Interviewer: A phenylalanine sits in one of the target's loops, flanked by aspartates. It belongs to a PTS EIIB type-2 domain-containing protein from Anaerostipes, and the binder facing it is a nanobody.

The target sequence is: MENKTILVLCGAGFATSTVGAKMCEDVCKELGIKGNVQKRPATQGKTAIKQLEPDAILLMAKITLDFGDIPVVNGIPLITGRGKDEVRKNLKEVLSK

The starting nanobody is: QVQLVESGGGLVQAGGSLRLSCAVSGRTFSDLNMGWFRQAPGKEREFVAGIPYFGAPQYVADSAKGRFTISRDNAKNSVYLQMDSLKPEDTALYYCAASESSIFYGRTRESKYDYWGQGTQVTVSS

A model of the two together, with the target as the first chain:
Amino acid sequence: MENKTILVLCGAGFATSTVGAKMCEDVCKELGIKGNVQKRPATQGKTAIKQLEPDAILLMAKITLDFGDIPVVNGIPLITGRGKDEVRKNLKEVLSK
Amino acid sequence: QVQLVESGGGLVQAGGSLRLSCAVSGRTFSDLNMGWFRQAPGKEREFVAGIPYFGAPQYVADSAKGRFTISRDNAKNSVYLQMDSLKPEDTALYYCAASESSIFYGRTRESKYDYWGQGTQVTVSS
Repeated sequence: MENKTILVLCGAGFATSTVGAKMCEDVCKELGIKGNVQKRPATQGKTAIKQLEPDAILLMAKITLDFGDIPVVNGIPLITGRGKDEVRKNLKEVLSK
Repeated sequence: QVQLVESGGGLVQAGGSLRLSCAVSGRTFSDLNMGWFRQAPGKEREFVAGIPYFGAPQYVADSAKGRFTISRDNAKNSVYLQMDSLKPEDTALYYCAASESSIFYGRTRESKYDYWGQGTQVTVSS
């Protein structure tokens, strides 16, 4: 069975992209799927979507790109430390479909 | 319990502008994904624009890109559709819609929206 590709879009911070990617990796492990987790800055988002054709996008910043039909999960709560469980739940939902 | 009330429709000349508003009550507005749909006579209802509860990204259907802008104001519990450079083919009944989903599915199916307004008519004359 083919794997899931997750695009993590972040602003400038290295730590925020790492936190988002780790959450994606943990969810993939929990679901028993092989996740291709790719981190890109927001400025490369349009090109990354075209190149990777991701199954889901995790936003670590407010980004005004057109993601088409690709499901988008709000990852900003991972930065604030509030709402980690909701982000995990949403990632599980989008990746298990 | 949840009410969506559209306003701002009307008759406008081609090339003109209108701003639609949708006031939301009965739920915490800041938790809702919002969308605009339209239905012209004899056609299926189609997606026009959408905006997630967290405010970005904003999606606009290809037929309206560059002409329509969706925005939200959480302090006023309202979503807006700014429509510029209107064409006769934009004539339709415009519906406001809301979704409680924590995932934003972009410009996809109306089945992803839980609540609907009654619509406001937009008529664009040549």

Both chains are numbered sequentially, without an antibody scheme. How do they meet?

Designer: Every structure and every effect on binding here is computed, not measured. The binder's CDR2 lies against that phenylalanine, the target's F67. Its CDR3 reaches the same loop, a strand around V72 and a helix carrying E86, N90, E93 and V94.

Interviewer: The binder's P57, in CDR2, rests on the target's T64 and F67. Is the P57->Q design predicted to bind more strongly?

Designer: No, it appears comparable, so the starting design remains the current lead. Glutamine keeps T64, but both it and the binder's Y59 lose their packing against F67. That packing seems dispensable in this setting.

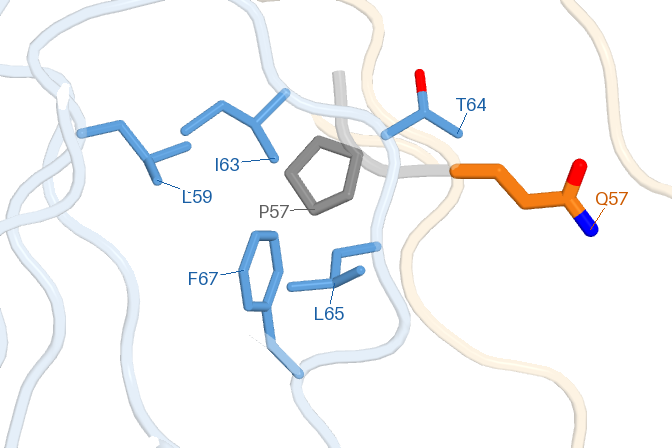
P57->Q near the target's T64 and F67, with the old side chain gray, the new one orange and target residues blue. Only one of the repeated predictions is pictured each time, with dashes for its possible hydrogen bonds; the text follows the consensus of the predictions, so the two can differ.

Interviewer: In CDR3, S102 hydrogen-bonds to the target's E86, and I103 lies against its N90, E93 and V94. How does S102->V + I103->G affect affinity?

Designer: Predicted affinity decreases, and no reliable binding arrangement emerges. Valine lacks serine's hydroxyl, and glycine leaves nothing to cover the helix. Either could be responsible.

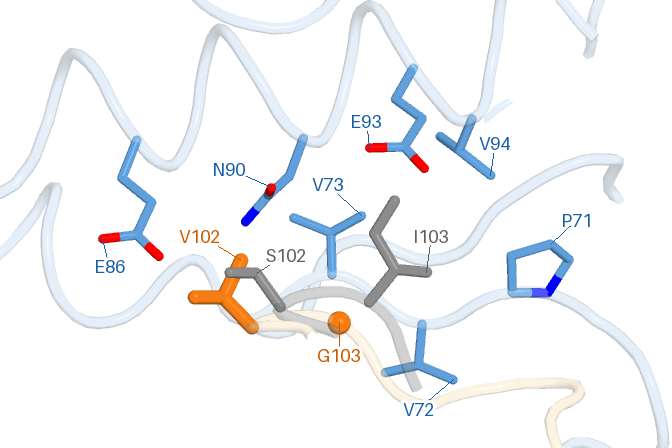
S102->V + I103->G laid onto the earlier design's pose, near the target's E86, N90 and V94.

Interviewer: The binder's Y59 touches the target's F67 and G68, hydrogen-bonding to the F67 backbone, while R107 pairs with the target's D66. What follows from Y59->H + R107->Y?

Designer: Decline, as predicted. The binder's placement becomes uncertain. Histidine's shorter reach or the loss of a positive charge beside an acidic loop could explain it.

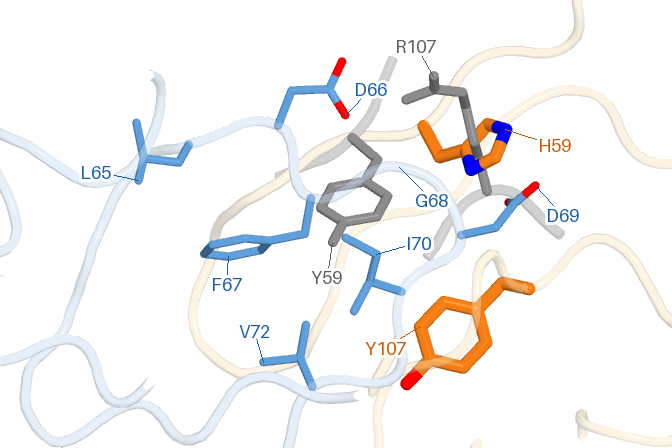
Y59->H + R107->Y with the target's D66, F67 and G68.

Interviewer: F104, in CDR3, makes a backbone hydrogen bond with the target's V72. Would F104->W tighten or loosen the grip?

Designer: Tighten it, in the prediction, making this the current lead. Tryptophan keeps the bond and also presses against V72, probably burying more nonpolar surface with its larger ring. Elsewhere, S102 bonds to the target's N90 and Y59 touches D66, while R107 loses its D66 salt bridge.

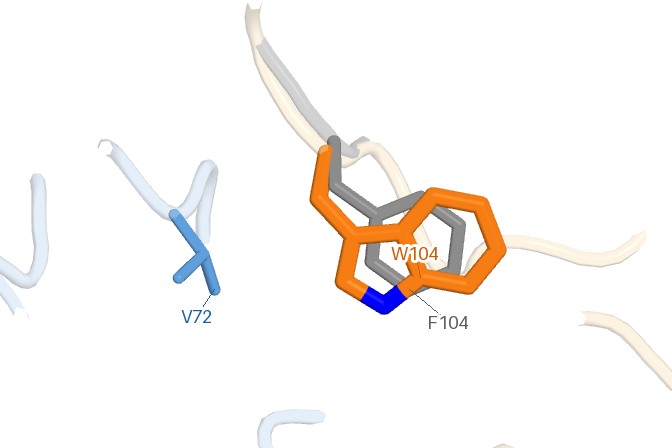
F104->W beside the target's V72.

Interviewer: Besides S102 bonding to N90, the current lead has I103 against the target's P71, N90, E93 and V94, and R107 paired with D69. Keep or toss S102->R + I103->L + R107->L?

Designer: Toss; predicted binding worsens sharply, with no dependable pose. Leucine branches differently from isoleucine and cannot replace arginine's salt bridge, but the blame can't be assigned to any one swap.

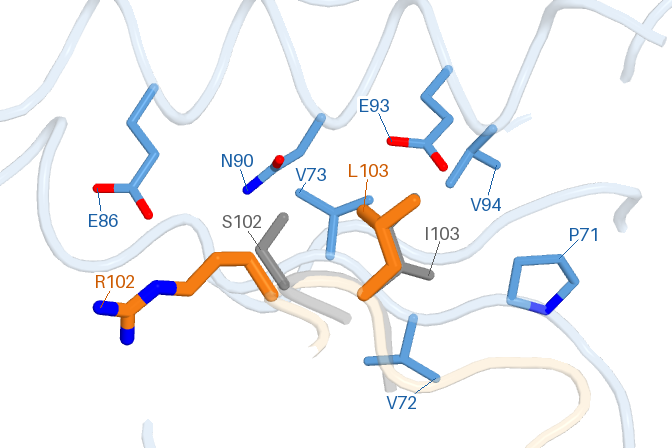
I103->L and S102->R near the target's P71, E86, N90 and V94.

Interviewer: From those same helix contacts, is S102->L + I103->F stronger or weaker?

Designer: Much weaker, by prediction, and the complex is poorly defined. Leucine cannot supply serine's hydrogen bond, and a rigid phenyl ring may not fit where isoleucine does.

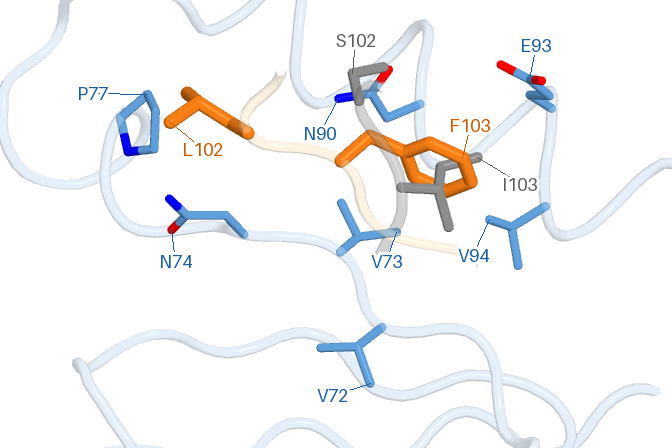
S102->L + I103->F near the target's V73, N90 and V94.

Interviewer: Y53, in CDR2, only grazes the target's N74 and N90. Is Y53->R expected to bind more strongly?

Designer: No, it appears far weaker, with no trustworthy placement. Such light contacts don't explain that. The tyrosine may help shape the binder's own loops.

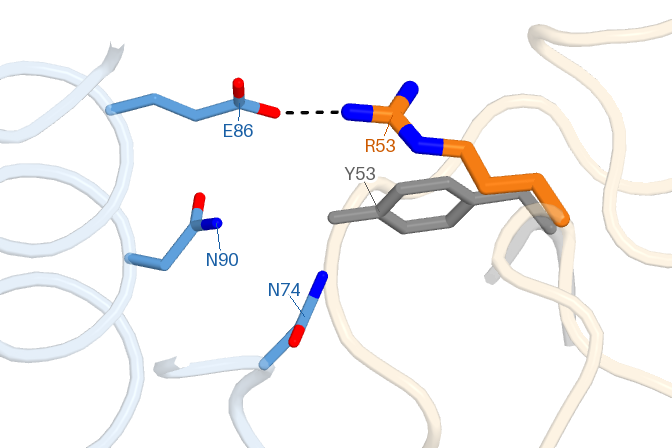
Y53->R near the target's N74, E86 and N90.

Interviewer: The binder's Q58 brushes the target's T64, and W104 holds V72 through both backbone and side chain. Evaluate Q58->T + W104->M.

Designer: Computed affinity decreases steeply, and the docking is unresolved. Flexible methionine may be a poor substitute for a broad, flat ring, though this pair doesn't isolate it.

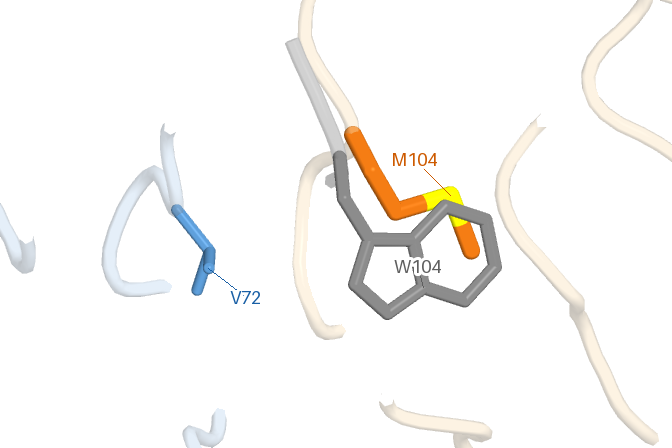
W104->M beside the target's V72.

Interviewer: The binder's Y53 skims N74 and N90, F54 leans on V72 and N74, and S102 bonds to N90. Briefly, what comes of Y53->S + F54->G + S102->E?

Designer: A large predicted decline, without a credible pose. CDR2 loses aromatic bulk, and glutamate brings negative charge near the target's E86. Both could contribute.

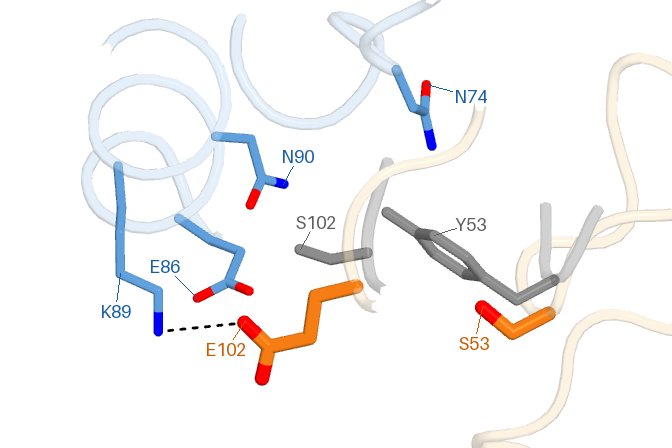
Y53->S and S102->E near the target's N74, E86 and N90.

Interviewer: A56, in CDR2, touches the target's K62, and Y105, in CDR3, rests on its P71. Would A56->V + Y105->Q tighten or loosen the hold?

Designer: Neither, the prediction suggests, so the current lead stays. Valine touches K62 and I63, and F54 reaches the target's L59. Glutamine keeps P71 and hydrogen-bonds to the D69 backbone. Those gains may just offset losing the ring.

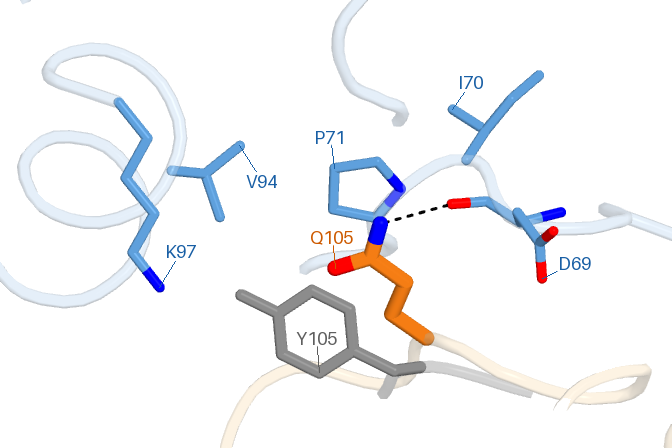
Y105->Q near the target's D69 and P71.

Interviewer: I103 sits between the target's P71 and the helix residues N90, E93 and V94. I103->R alone: keep or toss?

Designer: Toss; modelled binding is far worse, and no convincing complex forms. Although E93 offers an opposite charge, the spot probably needs compact nonpolar packing. That would fit the earlier designs carrying glycine, leucine or phenylalanine here.

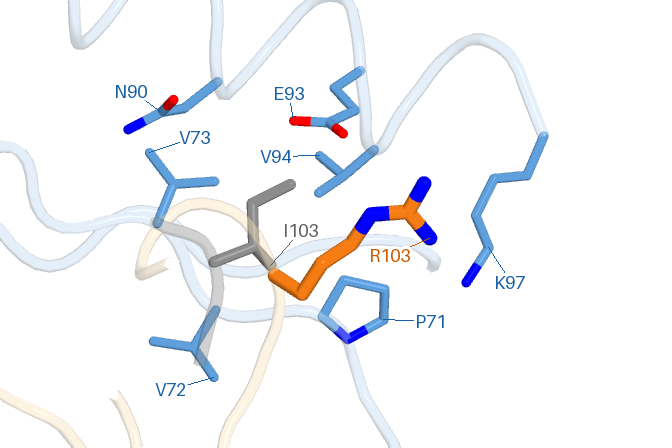
I103->R among the target's P71, N90, E93 and V94.

Interviewer: The binder's Q58 brushes T64, S102 bonds to N90, and T108 has no lasting target contact. Is Q58->T + S102->R + T108->S stronger or weaker?

Designer: Stronger, as modelled, and it becomes the current lead. R102 forms a salt bridge with the target's E86, while T58 and S108 make no consistent contact. The charge pair is a plausible cause, though not isolated. It also suggests that the earlier designs containing R102 or T58 suffered from their other swaps.

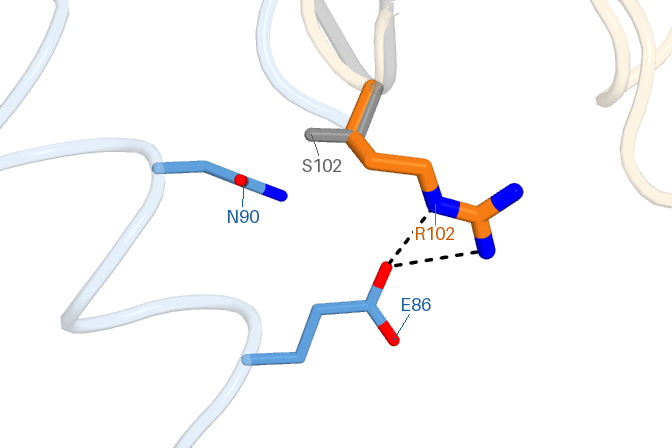
S102->R with the target's E86 and N90.

Interviewer: In this lead, A56 lightly touches the target's L59 and I63, and G106, in CDR3, grazes its G68. Is A56->P + G106->A predicted to bind more strongly?

Designer: Yes, much more strongly, so it takes over as the current lead. P56 settles against K62, while A106 only skims F67 and G68. P57 gains the target's L59, T58 makes a backbone hydrogen bond to T64, and W104 reaches F67, though I103 loses E93. Both swaps restrict backbone motion, which may hold the loops in a shape that fits.

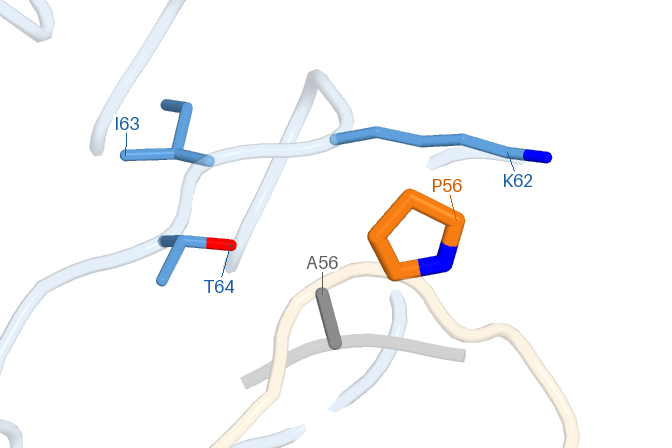
A56->P near the target's K62, I63 and T64.

Interviewer: Now P57 covers the target's L59, T64 and F67, Y105 rests on P71, and the binder's K112 has no stable partner on the target. Evaluate P57->A + Y105->R + K112->Y.

Designer: Predicted affinity decreases greatly. A57 keeps only F67, and Y112 stays out of contact. R105 retains P71 but sits near the target's K97, a like charge. Despite some gains elsewhere, the binder-to-target links T58–T64, W104–F67 and R107–D66 disappear, suggesting a shifted fit.

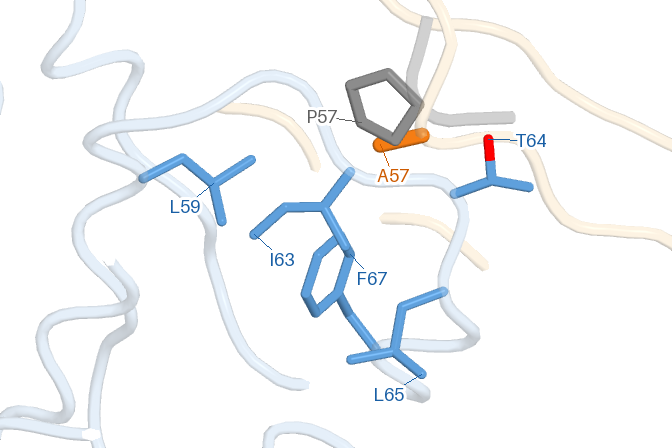
P57->A near the target's L59, T64 and F67.

Interviewer: Y105 lies on P71, while R107 bridges to the target's D66 and D69 and meets G68 through packing and a backbone hydrogen bond. What is the verdict on Y105->R + R107->P?

Designer: A steep computed decline. R105 still touches P71, but P107 merely brushes G68. P57 and T58 lose T64, and W104 loses F67. Proline has neither a charge nor a backbone NH, so it probably cannot secure this loop.

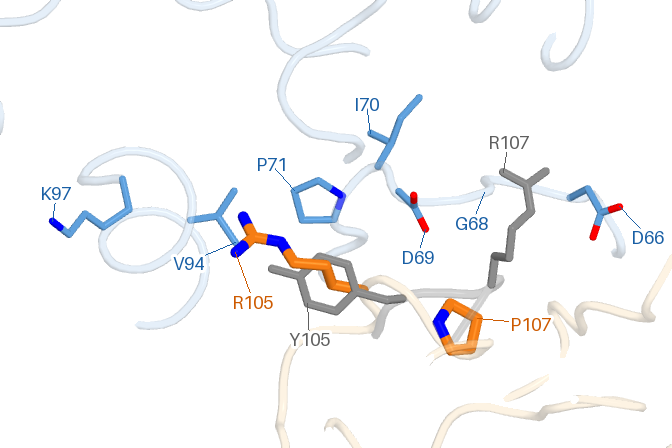
Y105->R + R107->P near the target's D66, G68, D69 and P71.

Interviewer: With P57 on L59, T64 and F67, and Y105 on P71, would P57->A + Y105->R tighten or loosen the grip?

Designer: Loosen it considerably, the prediction says, so the earlier drop didn't require K112->Y. Again A57 keeps only F67, R105 keeps P71, and the T58–T64, W104–F67 and R107–D66 links vanish. The remaining swaps can't be separated, and glutamine was tolerated at each position in earlier leads.

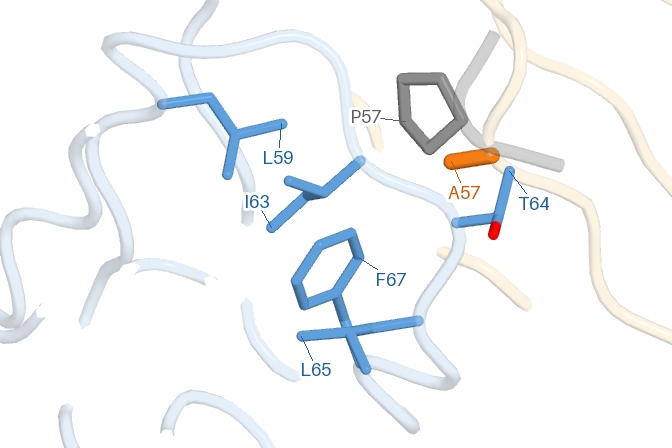
P57->A with the target's L59, I63, T64 and F67.

Interviewer: R107 holds the target's D66, G68 and D69. Keep or toss R107->P by itself?

Designer: Toss; predicted binding worsens markedly. Proline makes no lasting target contact, and T58–T64 and W104–F67 go too. This swap alone is enough for a large loss, probably because both arginine's charge and its backbone bond are removed.

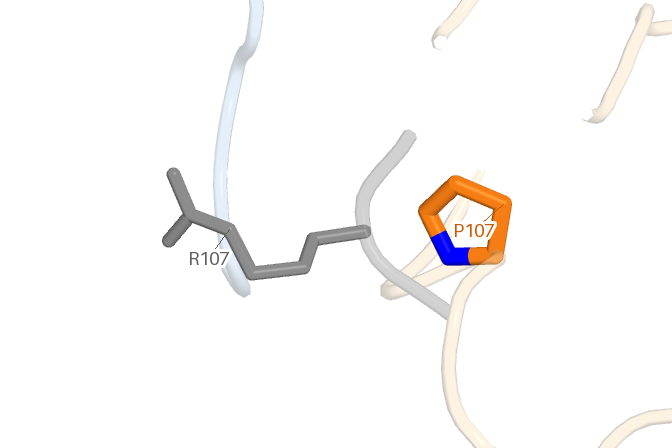
R107->P, with the old binder laid onto the new pose and no target residue close enough to draw.

Interviewer: P56 sits against the target's K62. Is the reversion P56->A stronger or weaker?

Designer: Far weaker, as computed. Alanine only grazes L59 and K62, P57 and T58 lose T64, and W104 loses F67. Since A106 is still present, the proline matters in its own right, likely by bracing CDR2.

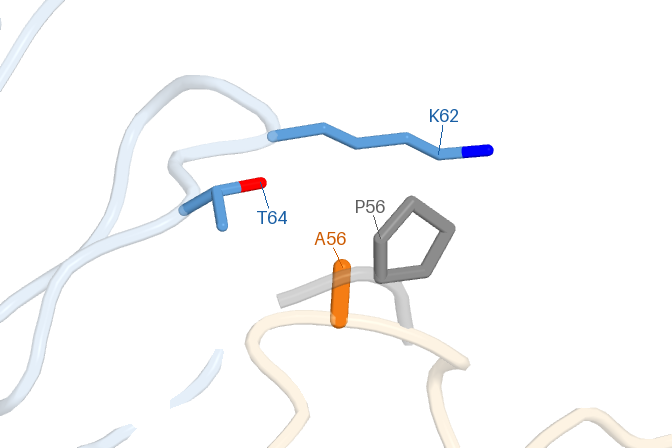
P56->A near the target's K62 and T64.

Interviewer: F54 leans on the target's N74, and P56 on its K62. Is F54->S + P56->E predicted to bind more strongly?

Designer: No, it appears much weaker, with no well-defined complex. Glutamate could in principle pair with K62, but losing the aromatic ring and proline's rigidity may outweigh that.

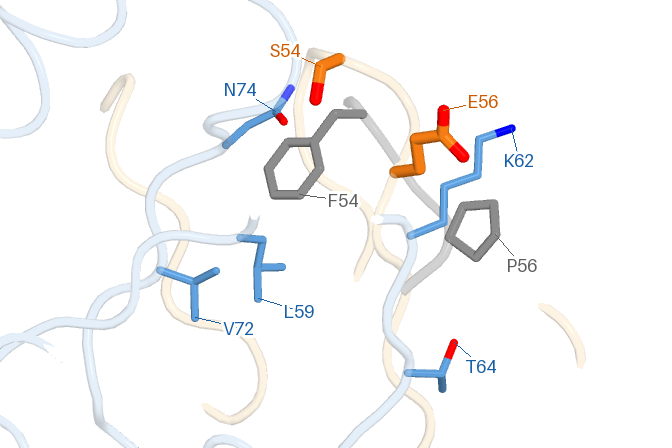
F54->S + P56->E near the target's L59, K62 and N74.

Interviewer: Which design comes out best overall?

Designer: The one carrying A56->P + Q58->T + S102->R + F104->W + G106->A + T108->S. It is predicted to bind far better than the start, with a confidently modelled interface.

Its sequence is: QVQLVESGGGLVQAGGSLRLSCAVSGRTFSDLNMGWFRQAPGKEREFVAGIPYFGPPTYVADSAKGRFTISRDNAKNSVYLQMDSLKPEDTALYYCAASESRIWYARSRESKYDYWGQGTQVTVSS

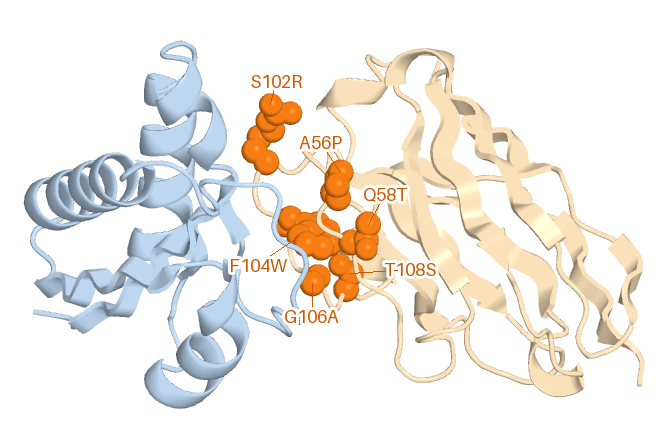
The final complex, with the target pale blue, the binder pale orange and side chains that differ from the start as orange spheres.

Interviewer: So what does this target want from a binder?

Designer: The predictions favor a stiff CDR2, with proline at 56 against the target's K62, next to P57 and the T58 backbone bond to T64. They favor keeping Y53 and F54 aromatic. In CDR3, they favor isoleucine at 103 between P71 and the helix, and tryptophan at 104 over F67 and V72. Arginine suits 107, facing D66 and D69, and probably 102, facing E86.

They argue against arginine at 53 or 103, proline at 107 and a return to alanine at 56. Arginine at 105 and shrinking the side chain at 54 also look risky, though those appear only alongside other swaps.